# Mutating a minibinder against a Buchnera adenylyltransferase

The target is the probable nicotinate-nucleotide adenylyltransferase of Buchnera aphidicola subsp. Acyrthosiphon pisum.

Target sequence: MKKLCAIFGGNFDPIHYGHINLAEKLAKDISIKKIILLPNNYPPHRNKTQTSISDKIKMIKLAIHNNPLFEISYLETKKNNIFYTIDTLKKIRKKISHLEPLCFIIGEDNLQTFYLWKNWREILLYSHLLIYPRKHKKQKNDELEKWIHSNTVYDCNLLHKQPCGLIFFSHAPCINISSSRIRKNYFYGKNSHSLLPSIVNNYILLKKLYYTNQ

Starting binder sequence: MSEKRAKDIAEIFADMLDEEELFKDPEKQRSQAAEFVRSGMGADGVDPEDLSEETWRSLYVLSFFAKSLGLTKEDARKIFRAMKRILRARR

A model of the two together, with the target as the first chain:
């Protein structure tokens, strides 16, 4: 069977149902056969200590252990490296057929500053963009807006017909779960059990992650 | 559960065995490991009354996650065997 794959990049600190349920909804709506989770080692601006990339990878593996939709990529996990999406997409495209359809999943909020991404116009040479709803402020950039308009399609079936080059806006509902709220809940001893898989909760409790607010 | 997924889980659990802070109540933790064996979840040929330190630590960690993983007896044995292989290879 023909297989549309999608890349879902994020900090995943921790992975939660906002990630998992969104990805499953996108996969159902668009007929994506494989979601590749792409954790990164990007530290927050004001956080001088963060969960190790190793712990994040382990939590992801536990979360997806029984779900064939998901795979994990280690392309953005090397310590002390800066990773640009364009470079990661080039590496992925080399590993798969140049004819195989590929989506890169981003939120509407990140799309507003997409013009700041390294070689942002070239990203559509390697993938489609699959945009999910997110609260955001509109950015004033005429060139970005024209580029989005010129490449947007309204029929998700077109994402299957070519390997790259299209922008599609998903109608998935906005999911209001954030890793930062979950980390805060663990710091204050509040319950987060319904917001993430129980096996990930058990990992956090056993390893005593997020007990410090730094 | 596939062998690949069992190996991934086993690597995660084996890494935990080096974290001494996880094993601060060895009397209770050893007892939990023994009960896990008696329930048939642990491994063939393991005596719940004579558990080496490596064995009871492995089984304790596995038992901690067993319910949340929804482990069958077969899955638990796969993971435990994979943990033993990983630990042997690391020596």
């Amino acid at each position: 069977m023909k297989k549309l794959c999608a890349i879902f990049g994020g900090n995943f600190d921790p992975i939660h149902y906002g990630h998992i349920n969104l990805a499953e909804k996108l996969a159902k709506d668009i007929s994506i056969k494989k979601i590749i989770l792409l954790p990164n080692n990007y530290p927050p601006h004001r956080n001088k200590t963060q969960t190790s990339i190793s712990d994040k990878i382990k939590m992801i593996k536990l979360a997806i252990h029984n779900n064939p939709l998901f795979e994990i990529s280690y392309l953005e996990t090397k310590k002390n490296n800066i990773f640009y999406t364009i470079d990661t997409l080039k590496k992925i495209r080399k590993k798969i057929s140049h004819l195989e359809p590929l989506c890169f999943i981003i939120g509407e909020d990140n799309l507003q500053t997409f013009y700041l991404w390294k070689n942002w116009r070239e990203i559509l040479l390697y993938s489609h963009l699959l945009i999910y709803p997110r609260k955001h402020k509109k950015q004033k950039n005429d060139e970005l807006e024209k580029w989005i308009h010129s490449n947007t399609v309204y029929d998700c079936n077109l994402l299957h017909k070519q390997p790259c080059g299209l922008i599609f806006f998903s109608h998935a509902p906005c999911i209001n779960i954030s890793s930062s709220r979950i980390r805060k809940n663990y710091f204050y001893g509040k319950n987060s059990h319904s917001l993430l898989p129980s096996i990930v909760n058990n990992y956090i409790l056993l390893k005593k992650l997020y007990y410090t607010n730094q | 559960m596939s062998e690949k997924r069992a190996k991934d889980i086993a690597e995660i659990f084996a890494d935990m065995l080096d974290e001494e802070e996880l094993f601060k109540d060895p009397e209770k933790q050893r007892s939990q490991a023994a009960e896990f064996v008696r329930s048939g979840m642990g491994a063939d040929g393991v005596d719940p009354e004579d558990l080496s330190e490596e064995t009871w630590r492995s089984l304790y960690v596995l038992s901690f996650f067993a319910k949340s993983l929804g482990l069958t007896k077969e899955d638990a044995r796969k993971i435990f065997r994979a943990m033993k292989r990983i630990l042997r290879a690391r020596r």

All structures and outcomes below are computed predictions, not measurements.

1. The first variant has glutamate in place of the binder's Asp15, leucine in place of Tyr60 and alanine in place of Phe64. Asp15 forms a salt bridge with target Lys58, Phe64 rests against target Asn202 and Leu206, and Tyr60 makes no lasting contact. Computed binding drops sharply, leaving no reliable pose. Losing the Phe64 ring may matter, though the mutations cannot be separated.

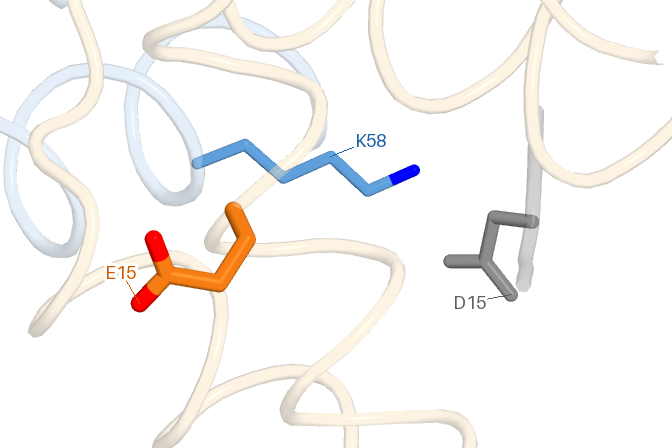
Glutamate (orange) in place of Asp15 (gray), overlaid on the earlier pose beside target Lys58 (blue). The close-ups each come from a single predicted structure, whose polar contacts are dashed; the text goes by what most predictions agree on, which may be fewer bonds.

2. The starting binder, still the working design, receives phenylalanine in place of both Met16 and Lys28, and glycine in place of Ala43. Only Met16 touches the target, at Tyr203 and Leu206. The calculation strongly disfavors the variant and cannot place it with confidence. A rigid ring may fit poorly where flexible methionine lay.

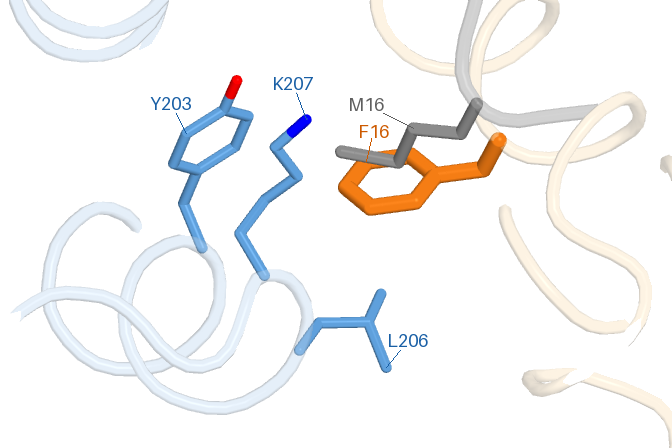
Phenylalanine in place of Met16, near target Tyr203, Leu206 and Lys207.

3. Leucine goes in place of the binder's Asp8, which pairs with target Lys61, and arginine in place of Phe65, which lies against target Ile199, Asn202, Tyr203 and Leu206. These mutations are predicted to destabilize the complex greatly, and no dependable pose emerges. Burying a charge in that largely nonpolar patch is probably costly.

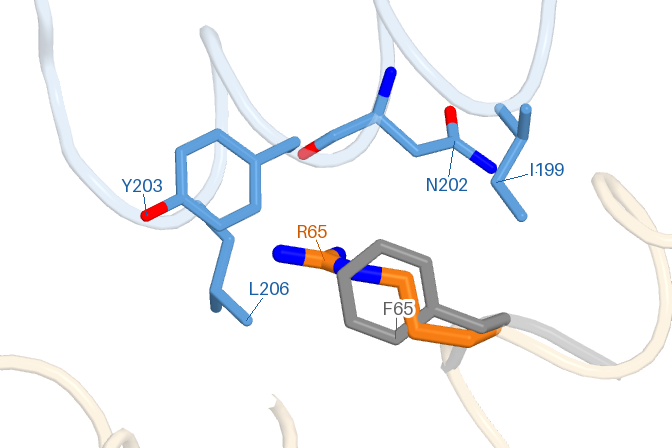
Arginine in place of Phe65, overlaid near target Ile199, Asn202, Tyr203 and Leu206.

4. This variant has arginine in place of Met1, glutamate in place of Asp8 and alanine in place of Ile12. Met1 grazes target His65, Asp8 pairs with target Lys61, and Ile12 nestles among target Lys58, Lys61 and Leu62. Computed binding falls steeply, with the pose uncertain. Alanine may be too small to cover the leucine and the lysines' hydrocarbon stems.

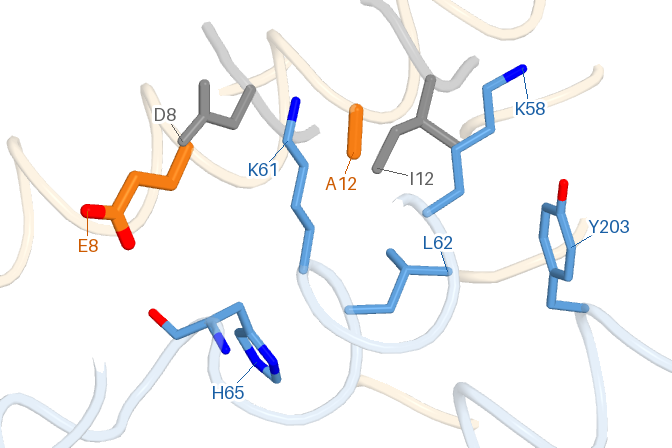
Alanine in place of Ile12 and glutamate in place of Asp8, near target Lys58, Lys61 and Leu62.

5. Glutamate is put in place of the binder's Phe13, which only brushes target Leu62. The variant is heavily disfavored by the calculation and has no trustworthy pose. So slight a contact does not explain this; the ring may support the binder's own fold.

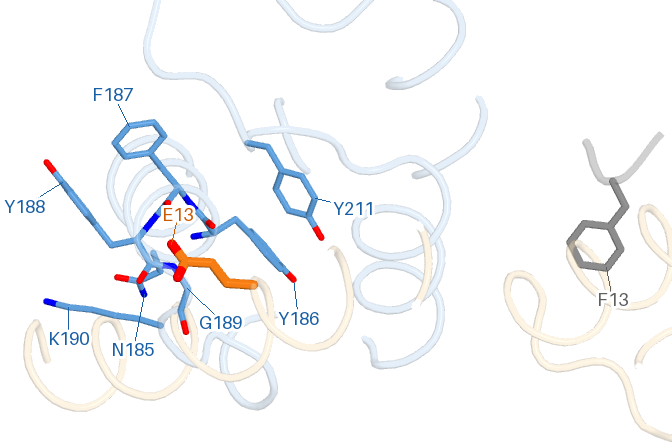
Glutamate in place of Phe13, in an overlay with target residues Asn185 to Lys190 and Tyr211.

6. Histidine goes in place of Arg5, on the binder's first helix. The arginine leans on target His65 and hydrogen-bonds to the backbone of target Ile64 and His65. The mutation is predicted to stabilize the complex, and this variant becomes the working design. Histidine keeps both interactions with His65 but loses the bond to Ile64. A shorter, mostly neutral side chain may suit this loop, though no added contact explains the gain.

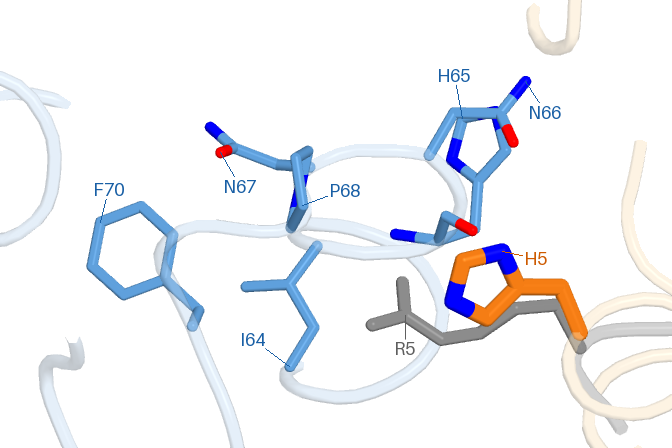
Histidine in place of Arg5, beside target Ile64, His65 and Asn66.

7. The binder next takes methionine in place of Ile12, lysine in place of Glu19 and proline in place of Leu22. Ile12 contacts target Lys58, Lys61 and Leu62; in a binder loop, Glu19 pairs with target Lys207 and Leu22 touches target Leu206. Computed binding goes far down, and no convincing pose remains. Repulsion between the new lysine and target Lys207 is one plausible cause.

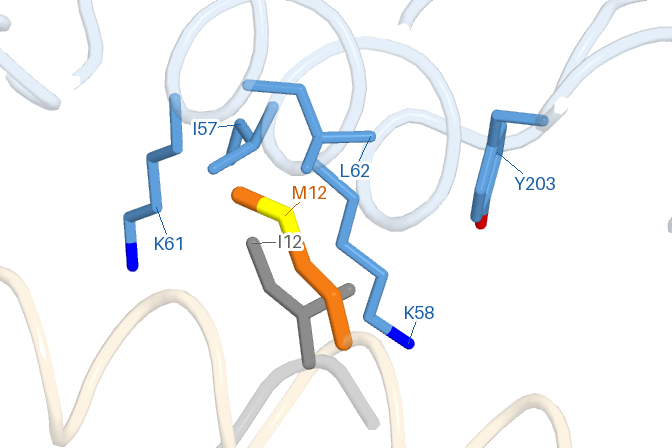
Methionine in place of Ile12, near target Lys58, Lys61 and Leu62.

8. Here asparagine stands in place of Asp8, lysine in place of Glu19 and tyrosine in place of Phe64. Asp8 now hardly reaches target Lys61, while Glu19 pairs with target Lys207 and Phe64 meets target Asn202 and Leu206. The calculation strongly disfavors the combination, leaving its position unresolved. The charge reversal is again suspect, but has not been tested alone.

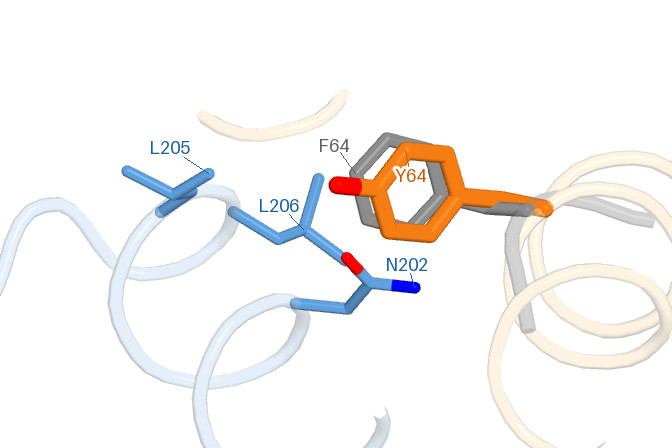
Tyrosine in place of Phe64, overlaid near target Asn202, Leu205 and Leu206.

9. Glutamate goes in place of Asp15, the partner of target Lys58, and leucine in place of both Phe64 and Phe65, which together cover target Ile199, Asn202, Tyr203 and Leu206. A large destabilization is predicted, without a credible pose. Leucine is hydrophobic too, but may lack the breadth of the rings.

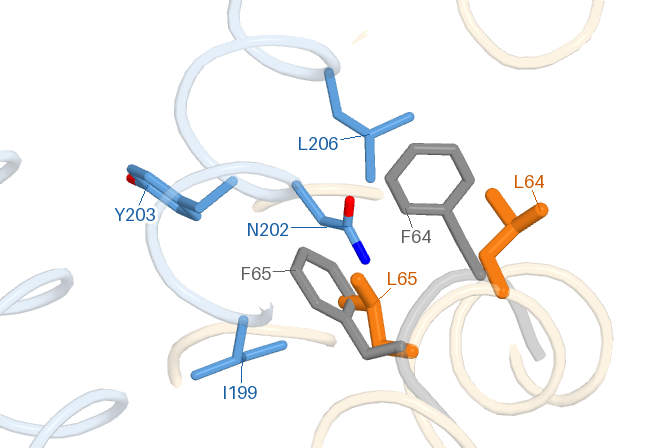
Leucine in place of Phe64 and Phe65, near target Ile199, Asn202, Tyr203 and Leu206.

10. The mutations are isoleucine in place of Asp15, aspartate in place of Met16 and valine in place of Phe65. Asp15 pairs with target Lys58; the other two share target Tyr203 and Leu206. Computed binding plunges, and the pose is unreliable. Removing a salt bridge while shrinking and charging the nonpolar surface probably does several kinds of damage.

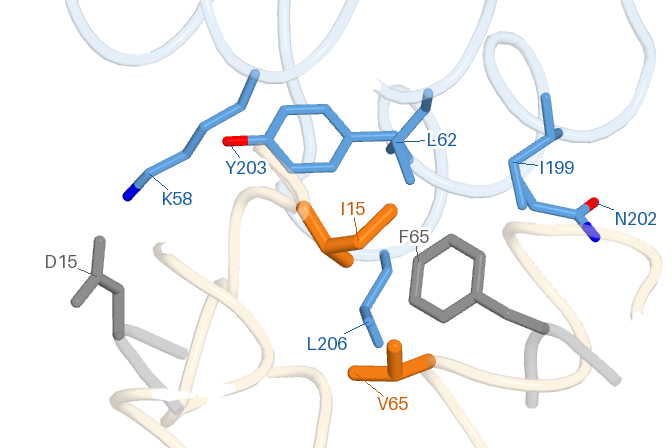
Valine in place of Phe65 and isoleucine in place of Asp15, overlaid near target Lys58, Ile199, Tyr203 and Leu206.

11. Glutamine is put in place of the binder's His5, and alanine in place of Leu71. His5 rests on target His65 and bonds to its backbone; Leu71 has no regular contact. The calculation favors the pair, and both enter the working design. Glutamine keeps the hydrogen bond without the packing, so a ring seems unnecessary here. Either mutation could account for the gain.

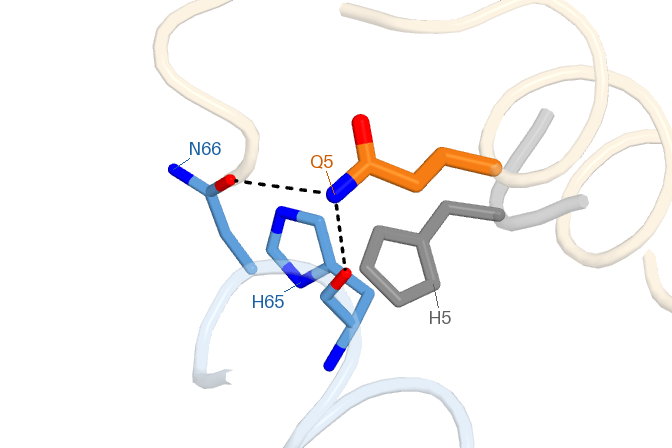
Glutamine in place of His5, beside target His65 and Asn66.

12. The variant carries phenylalanine in place of Ile12, which contacts target Lys58, Lys61 and Leu62, and alanine in place of Phe65, which spans target Ile199, Asn202, Tyr203 and Leu206. It is predicted to destabilize the complex severely, and no firm pose is found. One site may be crowded while the other is left hollow.

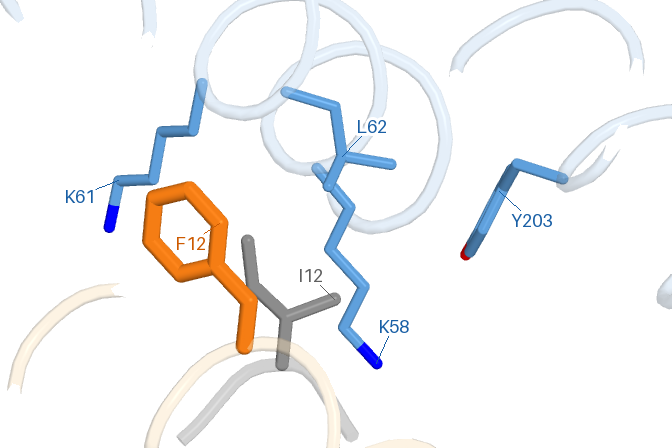
Phenylalanine in place of Ile12, near target Lys58, Lys61, Leu62 and Tyr203.

13. Arginine returns in place of Gln5, with glutamine in place of Ile9. Gln5 bonds to the backbone of target His65, and Ile9 lies against that residue. Computed binding declines greatly, with no assured pose. Since the starting binder tolerates arginine, suspicion falls mainly on losing the nonpolar Ile9.

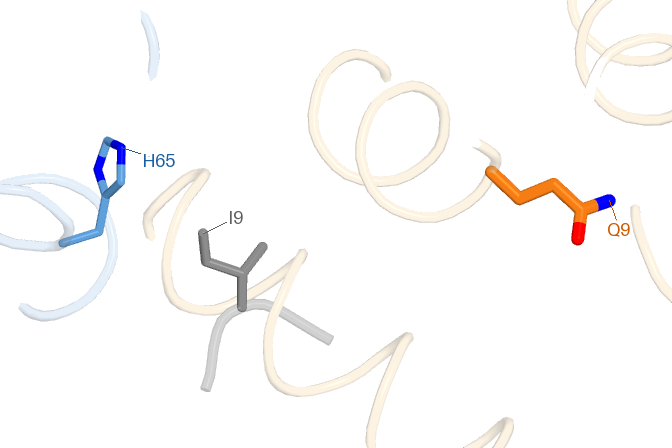
Glutamine in place of Ile9, overlaid beside target His65.

14. Histidine goes in place of Ile12, alanine in place of Glu19 and glycine in place of Phe65. The originals contact the target around Leu62, Lys207 and Tyr203, respectively. The variant is strongly disfavored by the calculation, and the binder moves elsewhere. His12 bonds to the backbone of target Leu125 and touches target Tyr126, Ala19 meets target Leu99, and Gly65 grazes target Leu125. These contacts apparently cannot replace the original anchors.

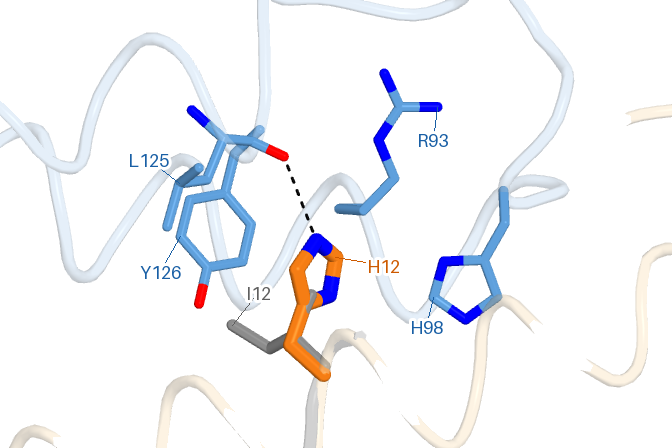
Histidine in place of Ile12, in an overlay with target Arg93, His98, Leu125 and Tyr126.

15. The binder receives serine in place of Glu35, aspartate in place of Thr55 and phenylalanine in place of Tyr60. Only Tyr60 touches the target, having come to rest on Leu206. Computed binding goes up, and the working design adopts all three. Phe60 keeps that contact, while the others stay clear. Shedding a hydroxyl beside a leucine may help, but the mutation is not isolated.

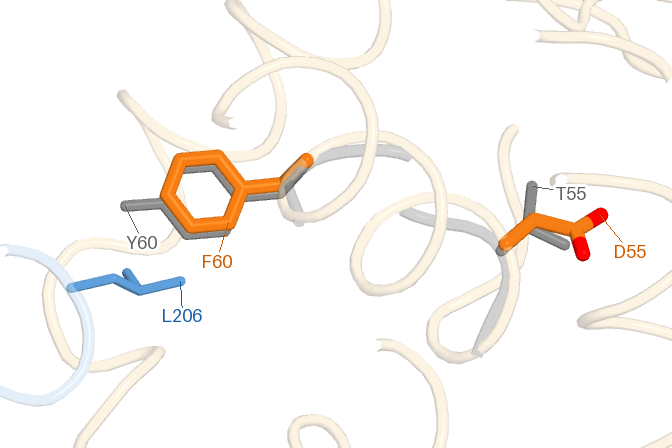
Phenylalanine in place of Tyr60 and aspartate in place of Thr55, with target Leu206.

16. Threonine is put in place of the binder's Ser68, which sits against target Ser198 and Ile199 and hydrogen-bonds to target Asn202. This is predicted to destabilize the complex greatly. Thr68 keeps the bond but packs against Asn202 instead of Ile199, and the binder's Phe64 backbone also bonds to Asn202. Meanwhile Gln5 loses its hydrogen bond, Asp15 its salt bridge and Met16 its contact with target Leu206. The extra methyl group probably nudges the binder out of position.

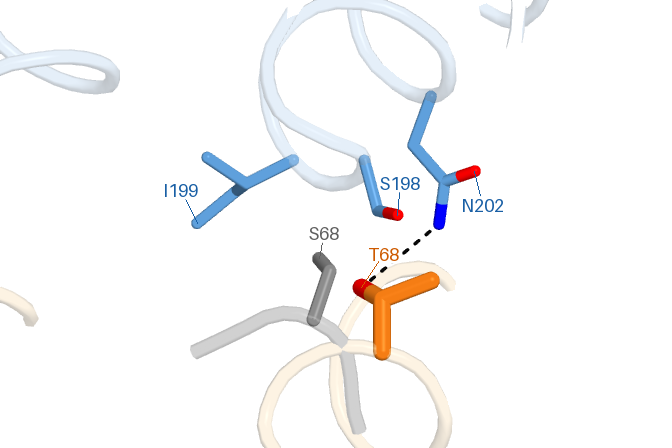
Threonine in place of Ser68, near target Ser198, Ile199 and Asn202.

17. Threonine goes in place of the binder's Asp18, alanine in place of its Ser58 and aspartate in place of its Lys67; none consistently touches the target. The calculation favors this variant, which becomes the working design. The new residues also stay clear, and Met16 loses touch with target Leu206, so contacts do not explain the gain. Alanine might steady the binder's third helix.

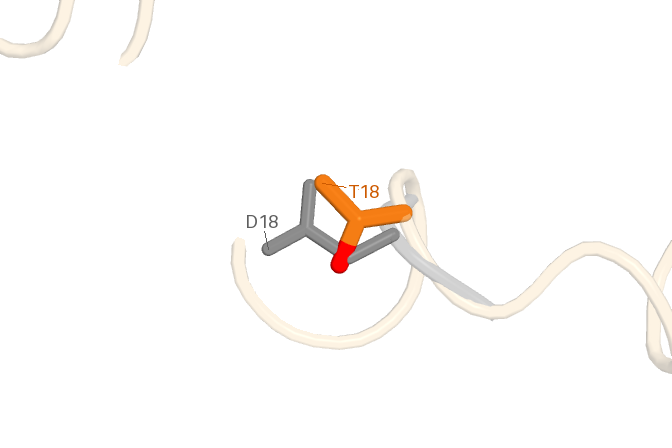
Threonine in place of Asp18, with no target residue close enough to draw.

Variant 17 is the best overall, with a confidently modelled interface and far better computed binding than the start. It carries Gln5, Thr18, Ser35, Asp55, Ala58, Phe60, Asp67 and Ala71.

Final binder sequence: MSEKQAKDIAEIFADMLTEEELFKDPEKQRSQAASFVRSGMGADGVDPEDLSEEDWRALFVLSFFADSLGATKEDARKIFRAMKRILRARR

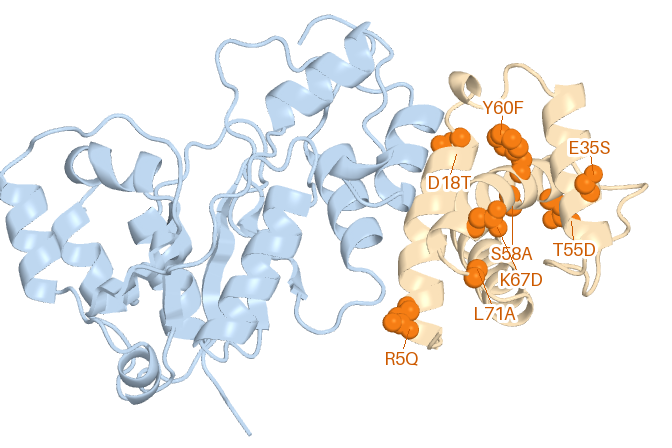
The final complex, with the target pale blue, the binder pale orange and mutated side chains as orange spheres.

The predictions favor a nonpolar center on the binder. Phe60, Phe64, Phe65, Met16, Leu22 and Leu69 cover the target helix running from Ile199 to Leu206, Ile12 fits against target Leu62, and Ile9 meets target His65. Around them, the favored designs keep acidic Asp15 and Glu19 opposite target Lys58 and Lys207, a small serine at binder position 68 bonding to target Asn202, and glutamine or histidine at position 5 bonding to the target His65 backbone.

Two mutations are disfavored even alone: glutamate in place of Phe13 and threonine in place of Ser68. The calculations also argue against shrinking Phe64 or Phe65, replacing Ile9 or Ile12, putting charge in the nonpolar center and removing either salt bridge, although that evidence comes from combined mutations. The predicted gains all come from changes at the rim of the interface or away from it.